# Designing a nanobody against a DUF2750 domain-containing protein from Thalassospira

The target is a DUF2750 domain-containing protein from Thalassospira.

Target sequence: MSDVASEHPNDNRYREFLQEVGKWEGLWGLFHHGWLLHTHEGQTFCPLFATRDAAQRWGASIRTNHVAGAITLVDVIEHLIPDWQSQNIMAGICPTPALGPVLIRPDKLSAYLLGALKAAMTVQFGRKS

Starting nanobody sequence: QVQLVESGGGSVQAGGSLRLSCAASGNTDSIDAIGWFRQGPGKEREGVASIYRRLDLPYYTDSVKGRFTISQDNAKNTIYLQMNSLKPEDTAMYFCAGREKVLGLISGKRGFLYWGRGTQVTVSS

Predicted starting complex, target first:
Amino acid sequence: MSDVASEHPNDNRYREFLQEVGKWEGLWGLFHHGWLLHTHEGQTFCPLFATRDAAQRWGASIRTNHVAGAITLVDVIEHLIPDWQSQNIMAGICPTPALGPVLIRPDKLSAYLLGALKAAMTVQFGRKS
Amino acid sequence: QVQLVESGGGSVQAGGSLRLSCAASGNTDSIDAIGWFRQGPGKEREGVASIYRRLDLPYYTDSVKGRFTISQDNAKNTIYLQMNSLKPEDTAMYFCAGREKVLGLISGKRGFLYWGRGTQVTVSS
């Protein structure tokens, strides 16, 4: 029996990811002398997470020695996304031990992260501090 | 510490133009965005325009879109606000403000922490 009354699970994870990373203009990956790349069923992706705990749980589930590391959205857009594009690497949003990632093309992720940065500034213009 | 110094204010007739400058000094690498705010007589301070320094990504409040342009000259550590088609309602003290980079691990709060003393812009009808 499917849960057709709720949003698609991948849509929920991706929407919640964008909301969370926009709050502090940063996200989490798994780092050890470079950001982790993971290959599953022939597709290489860089796993990205909204929280430190999510990165740590998934990292443990694949037994990596990479540790959770934070990176700003500006650094992702400026430095990581171009490398992923040139190397045919996807972004893998919020994998869990039970679910594979939401795969997204780097150029599409870049557009969404730029939107998140603009939305964050709109909120800050509404604040006094 | 970061110091921000505004210049370029003055008086102008409606329809005119002014260019504001904000010179940044000190530990400017700690600043990821710089913006302009303004406060008119008896009004609350409001944002006008900002720029993410590394992406050169501008943002404008609706009331100034198409009339104001924010830009930066990284060699001079200076941010500019070109104000065209000025209106009497643009009359305000204009402040340059800088937003510190958040180290990201624990902060959910982002705000402009460094402020200049302001420069007055007066637009007469």

Residues are numbered sequentially along each chain. Every structure here is a model, and every outcome is a computed prediction scored on that model, not a laboratory measurement.

## CDR2 against the target's helices, and the end of CDR3

What happens when L55R, Y59W, R110F and G111H go into the starting design together? In CDR2, the binder's L55 rests against the target's V74 and I77, while Y59 lies against M121, T122 and F125 and hydrogen-bonds to T122. In CDR3, R110 forms a salt bridge with the target's E25, and G111 has no steady contact.

Result: the mutant ranks far worse, so the starting design stays the best so far. R55 now reaches L114 and E78, with a salt bridge to E78, but leaves V74 and I77. W59 keeps all the contacts of Y59. F110 lies against W24 and E25, and H111 touches nothing steadily. A likely factor is the charged R55 replacing a nonpolar side chain beside V74 and I77, though the four mutations are not separated.

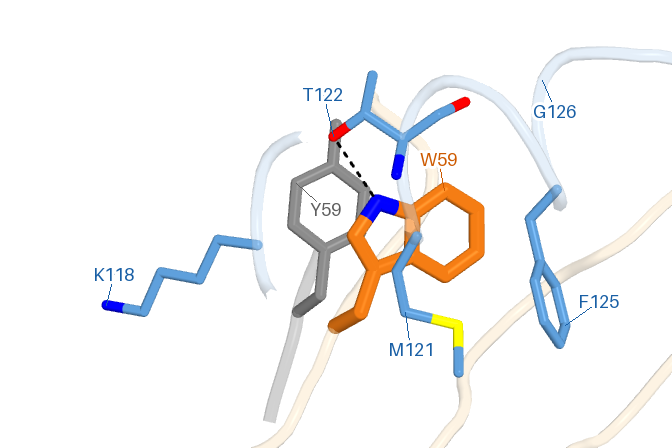
Close-up of Y59W near the target's K118, M121, T122, F125 and G126, with the old side chain in gray, the new one in orange and the target's residues in blue. The close-ups each come from a single predicted structure, whose polar contacts are dashed; the description keeps to bonds found in a majority of the models.

Can smaller changes in shape do something here? The next mutant combines A33V, L55I and K109P. The binder's A33, in CDR1, only grazes the target's M121. L55 sits on V74 and I77, and K109, in CDR3, comes just within reach of R127.

Result: this mutant ranks better and becomes the best design so far, carrying V33, I55 and P109 forward. V33 now lies firmly against M121, I55 keeps both of its neighbors, and P109 has no steady contact. The larger nonpolar side chain at 33 probably helps by filling space beside M121, but the gain belongs to the trio.

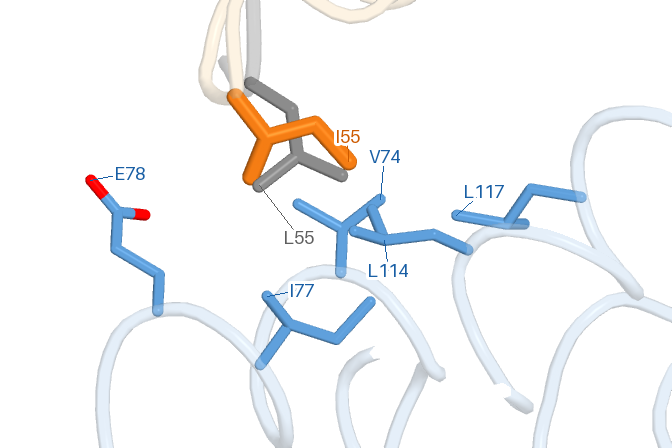
Close-up of L55I near the target's V74, I77, E78, L114 and L117.

How much rests on the aromatic side chains? Y59G and F112G remove two of them, alongside G104D. Y59 covers the target's M121, T122 and F125 and hydrogen-bonds to T122. F112, late in CDR3, lies against Q124 and F125, while G104 grazes W24 and T72.

Result: predicted binding is much weaker, and the best design so far is unchanged. G59 merely brushes M121, while D104 and G112 have no steady contact. The binder shifts, and V33 and L113 move onto F125 without rescuing the ranking. The loss of two large aromatic surfaces is the plausible reason, although G104D may contribute.

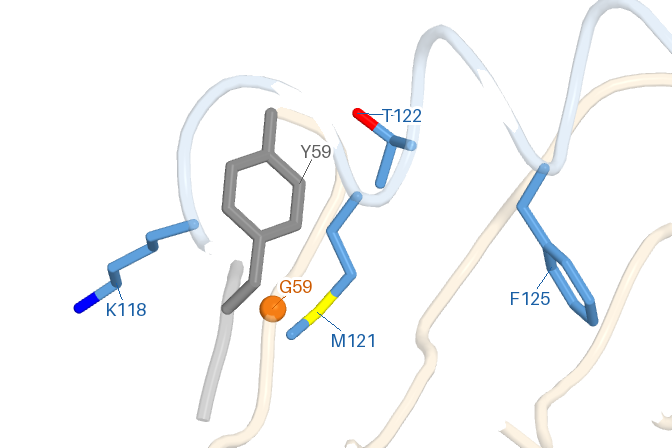
Close-up of Y59G near the target's K118, M121, T122 and F125.

## The M121 and F125 surface, and the E25 contact

Will this surface accept a bulkier polar residue at position 50? S50N is tried with R99T and G104R. The binder's small S50 touches the target's M121 and F125. R99 pairs with E25 through a salt bridge and hydrogen-bonds to Q124, and G104 makes slight contact with W24 and T72.

Result: the mutant falls far behind in the prediction and is not kept. The model does not settle on a reliable placement, so the new side chains' contacts cannot be read. R99T does remove a positive charge facing E25, which may matter, but nothing here isolates it.

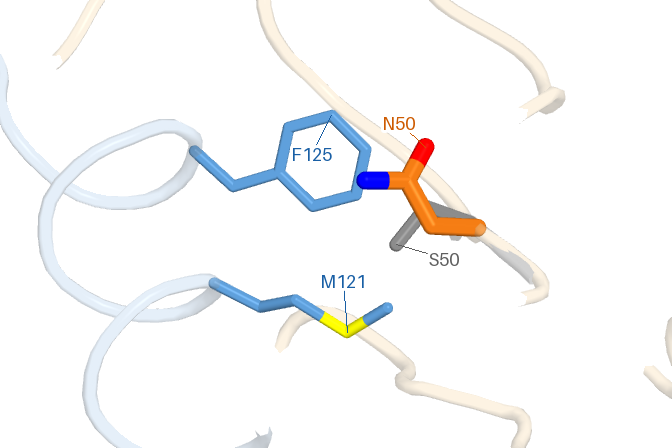
Close-up of S50N near the target's M121 and F125.

Could a long, charged side chain stand in for Y59? Y59R is joined by G104R and F112N. Before the change, Y59 spans the target's M121, T122 and F125 with its hydrogen bond to T122, F112 rests on Q124 and F125, and G104 only skims W24 and T72.

Result: predicted binding is greatly reduced, and the best design so far stands. R59 hydrogen-bonds to Q124 and to the backbone of L117, and lies against K118 and M121. R104 and N112 find no steady contact, and the whole binder shifts. One likely problem is that R59 sits against K118, another positive charge.

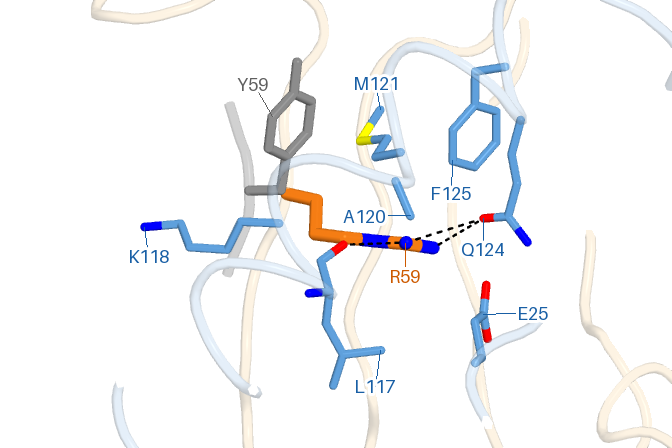
Close-up of Y59R near the target's E25, L117, K118, A120, M121, Q124 and F125.

Does CDR2 need the hydroxyl of Y52? This mutant carries Y52F + L57F + G108P + G111P. Y52 lies against the target's E25, L117 and M121, and hydrogen-bonds to E25 and to the backbone of L117. L57 touches L114, L117 and K118. In CDR3, G108 has no steady contact and G111 just grazes Q124.

Result: the mutant comes out ahead in the prediction, and all four mutations are carried forward. F52 gives up both hydrogen bonds but keeps L117 and M121. F57 stays on L114 and K118, P108 gains W24, and P111 still only grazes Q124. Nearby, P109 reaches E25 while R110 loses its salt bridge there. The added nonpolar contact with W24 may offset what is lost, but the contacts do not show which mutation matters most.

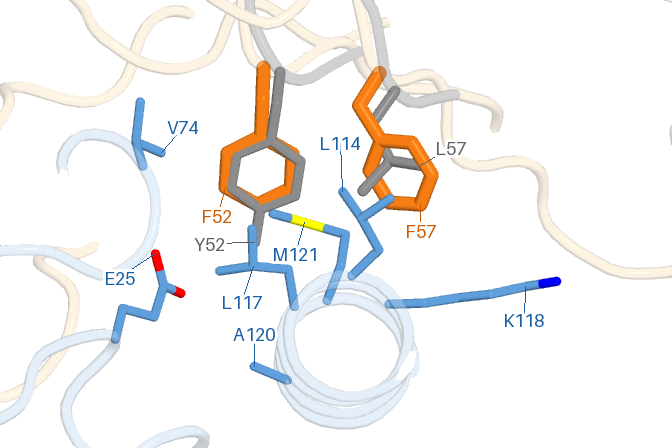
Close-up of Y52F and L57F near the target's E25, V74, L114, L117, K118, A120 and M121.

## CDR2 beside K118, and the tip of CDR3

Can lysine do the work of Y59? Y59K is combined with L105I and S107G. Y59 now touches the target's K118 as well as M121, T122 and F125, and keeps its hydrogen bond to T122. L105 has no steady contact, and S107 barely meets W24.

Result: the mutant ranks far worse and is set aside. K59 reaches the same four residues but hydrogen-bonds to the backbone of M121 instead of T122. I105 remains without steady contact, and G107 only skims K23 and W24. Elsewhere, V33 and F112 lose M121, and R99 loses its hydrogen bond to Q124. A second positive charge against K118 is a reasonable suspect.

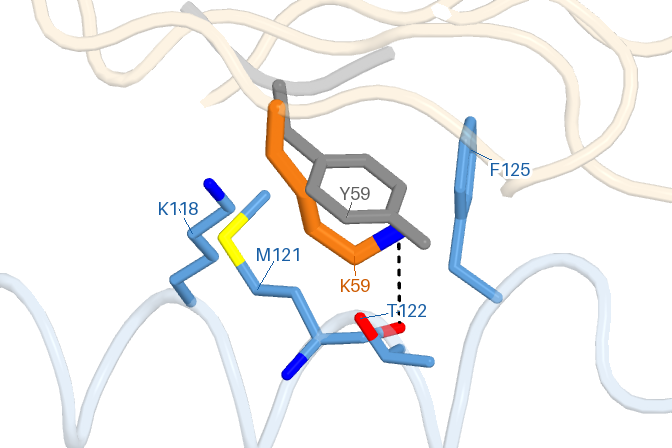
Close-up of Y59K near the target's K118, M121, T122 and F125.

Is F52 replaceable by a flexible nonpolar residue? F52M is tested with R99G and F112Y. F52 rests on the target's L117 and M121. R99 holds its salt bridge with E25 and hydrogen bond to Q124, while F112 covers M121, Q124 and F125.

Result: predicted binding is far weaker, and the best design so far remains. No dependable placement emerges, so there are no new contacts to interpret. Removing the charge of R99 opposite E25 is one possible cause, but F52M and F112Y cannot be cleared or blamed.

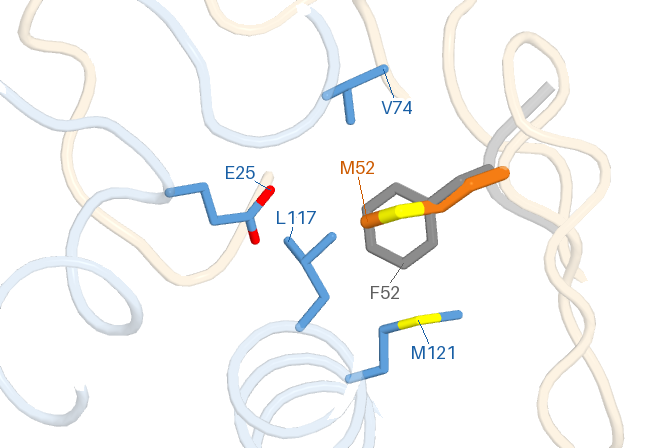
Close-up of F52M near the target's E25, V74, L117 and M121.

What about a larger aromatic at 52? The mutant combines F52W, I106D and S107L. F52 again sits on the target's L117 and M121. At the CDR3 tip, I106 nestles against W24, G26 and A70, and S107 makes slight contact with W24.

Result: predicted binding is essentially unchanged, so the mutations are not carried forward. W52 keeps L117 and M121 and adds a hydrogen bond to E25. D106 loses steady contact, while L107 gains G26. These gains and losses may simply balance.

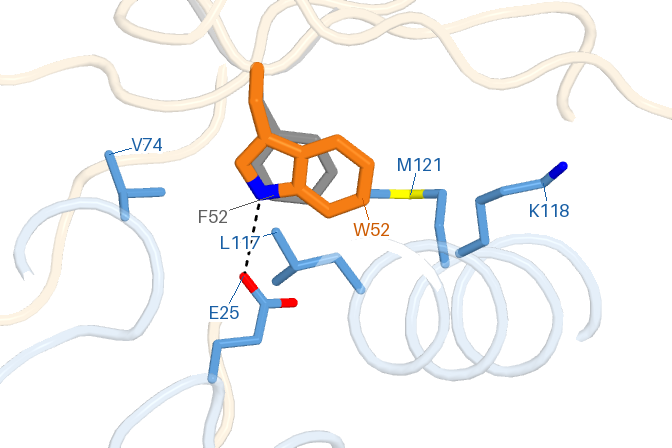
Close-up of F52W near the target's E25, V74, L117, K118 and M121.

Can position 50 hold an arginine? S50R goes in with I106K and S107P. The binder's S50 now touches only the target's F125. I106 lies against W24, G26 and A70, and S107 grazes W24.

Result: the mutant lands far behind in the prediction, leaving the best design so far in place. R50 contacts M121 and F125 and hydrogen-bonds to the backbone of M121. K106 keeps only a light touch on W24, while P107 settles against it. V33 and F112 both lose M121. The much larger side chain at 50 may disturb these neighbors, despite its own new contacts.

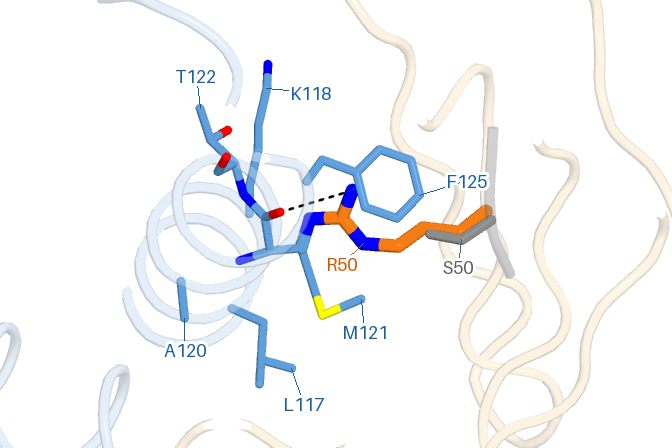
Close-up of S50R near the target's L117, K118, A120, M121, T122 and F125.

## CDR2 positions 57 and 59, with late CDR3

What if the side chain at 57 disappears? F57G arrives with Y59R, I106T and F112L. F57 lies on the target's L114 and K118, and Y59 on K118, M121, T122 and F125, with its hydrogen bond to T122. I106 contacts W24, G26 and A70. F112 contacts M121, Q124 and F125.

Result: the mutant ranks far worse and is dropped. The model finds no reliable placement, so the replacement contacts stay unknown. The combined loss of three aromatic side chains is a plausible cause, with no way to rank their shares.

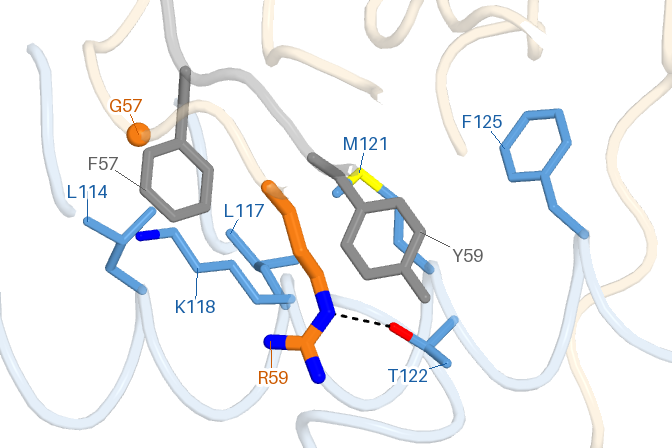
Close-up of Y59R and F57G near the target's L114, L117, K118, M121, T122 and F125.

Does leucine at 57 change the picture for lysine at 59? This mutant has F57L + Y59K + R110Y. F57 touches the target's L114 and K118. Y59 has its four neighbors and the hydrogen bond to T122. R110 contributes a hydrogen bond from its backbone to Q124.

Result: predicted binding is much reduced, and nothing is carried forward. L57 reaches L114, L117 and K118, but K59 keeps only K118 and M121. Y110 lies against W24 and E25 and hydrogen-bonds to the backbone of W24. The binder shifts, and V33 loses M121. Losing the aromatic contact between Y59 and F125 probably hurts, though R110Y also changes the interface.

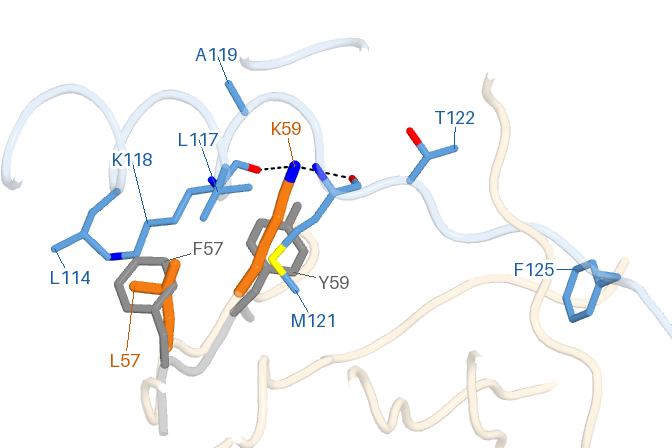
Close-up of Y59K and F57L near the target's L114, L117, K118, A119, M121, T122 and F125.

Must position 54 be charged? R54Y is combined with F52L and F112Y. The binder's R54 forms salt bridges with the target's D75 and E78, hydrogen-bonds to H79 and rests on V74. F52 covers L117 and M121, while F112 covers M121, Q124 and F125.

Result: this mutant comes out far behind, and the best design so far is retained. Again the modelled placement is too uncertain to read contacts from. Replacing R54 removes a positive charge facing two acidic residues, a likely cost that this trial cannot isolate.

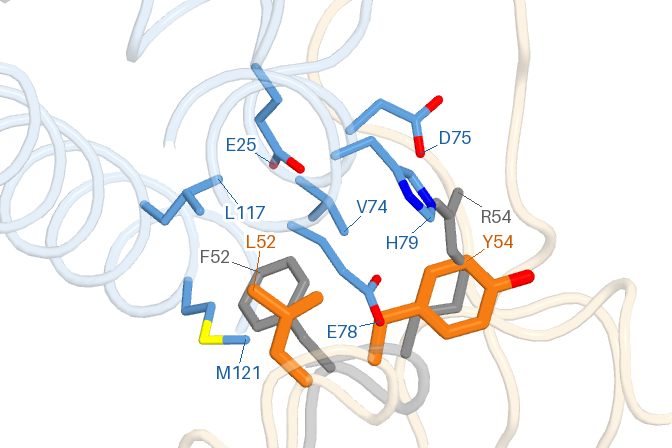
Close-up of R54Y and F52L near the target's E25, V74, D75, E78, H79, L117 and M121.

How do lysines fare at the two phenylalanine positions, 57 and 112? F57K and F112K are joined by P111L. F57 sits on the target's L114 and K118, F112 on M121, Q124 and F125, and P111 barely meets Q124.

Result: predicted binding is far weaker, so the mutant is rejected. No trustworthy placement appears, and the new contacts cannot be described. F57K would bring a positive charge into the neighborhood of K118, a plausible penalty among several changes.

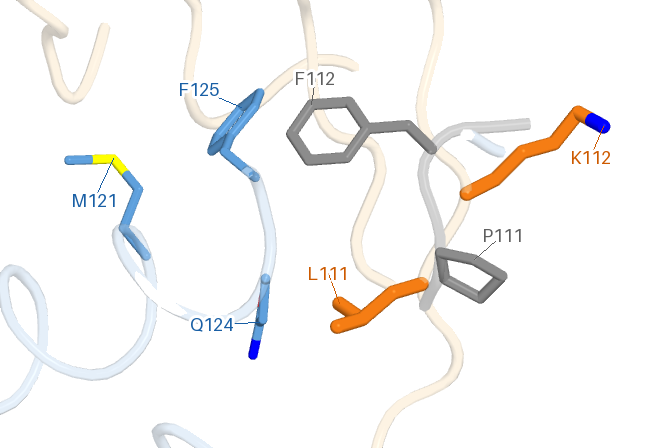
Close-up of F112K and P111L near the target's M121, Q124 and F125.

## The CDR3 tip near W24, and CDR2 near V74 and I77

Can the CDR3 tip become more polar if position 102 grows? The mutant carries V102I, I106D and S107Q. V102 only skims the target's T72. I106 rests on W24, G26 and A70, while S107 lightly touches W24.

Result: the mutant ranks better and becomes the best design so far, with all three mutations carried forward. I102 now lies against E25 and T72. D106 and Q107 each make only slight contact with W24, and F112 loses Q124. The longer nonpolar side chain at 102 may help by improving contact there, but the trial does not separate it from the two polar changes.

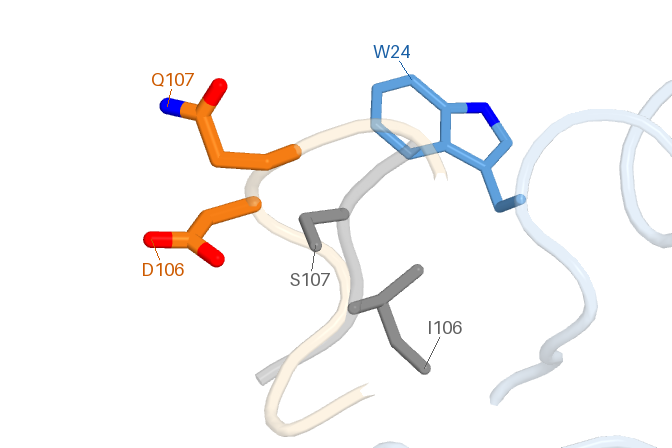
Close-up of I106D and S107Q near the target's W24, with the old binder laid onto the new pose.

Would more bulk in CDR2 help? S50V and I55W are tried with P109E. S50 touches the target's F125, I55 covers V74, I77 and E78, and P109 lies against W24 and E25.

Result: predicted binding is far weaker, and the best design so far is unchanged. V50 meets M121 and F125. W55 spreads over V74, I77, L114 and L117 and hydrogen-bonds to E78, while E109 forms a salt bridge with R127. Yet V33 loses M121, R54 loses its salt bridge with D75, and R99 loses its hydrogen bond to Q124. The added bulk at 50 and 55 may displace these neighbors; the new contacts alone would not suggest so large a drop.

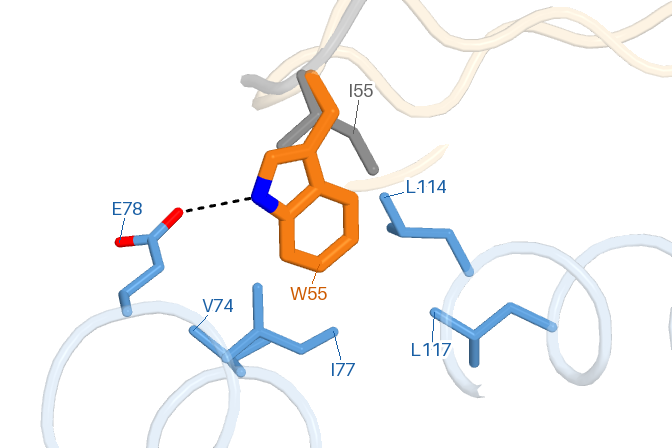
Close-up of I55W near the target's V74, I77, E78, L114 and L117, with the old binder laid onto the new pose.

The overall best is therefore the V102I + I106D + S107Q mutant, which also carries A33V, Y52F, L55I, L57F, G108P, K109P and G111P. It ranks far better than the starting design.

Final nanobody sequence: QVQLVESGGGSVQAGGSLRLSCAASGNTDSIDVIGWFRQGPGKEREGVASIFRRIDFPYYTDSVKGRFTISQDNAKNTIYLQMNSLKPEDTAMYFCAGREKILGLDQPPRPFLYWGRGTQVTVSS

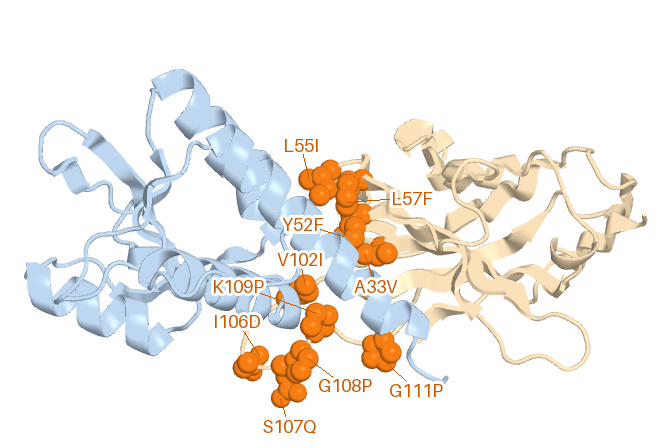
The whole final complex, with the target in pale blue, the binder in pale orange and the side chains that differ from the start as orange spheres.

## What this target wants from a binder

The predictions favor a nonpolar and aromatic CDR2 flanked by well-placed positive charges. Y59 is central: it covers the target's K118, M121, T122 and F125. Tryptophan, glycine, arginine and lysine all appear there only in much weaker mutants, always with other mutations. Late in CDR3, F112 follows the same pattern, so keeping both aromatics is the cautious choice.

Next to V74 and I77, position 55 suits a compact nonpolar residue such as isoleucine. Arginine and tryptophan there both accompany large losses. Position 52 works as phenylalanine against L117 and M121, with tryptophan a possible alternative. At 57, phenylalanine belongs to the best design, while glycine and lysine appear only in failing combinations; leucine remains unresolved. Position 50 is best left as small serine, since asparagine, arginine and valine all coincide with sharp drops.

Positive charge belongs where the target is acidic. R54 faces D75 and E78, and R99 faces E25; mutants lacking either rank far worse, though never through that change alone. Extra positive charge beside K118 looks unwise.

Smaller nonpolar contacts complete the picture: V33 on M121, I102 on E25 and T72, and P108 and P109 around W24. The CDR3 tip tolerates D106 in two combinations, so burying a nonpolar side chain there seems unnecessary. Above all, a new hydrogen bond or salt bridge is a poor bargain if it disturbs the contacts already holding CDR2 and CDR3 in place.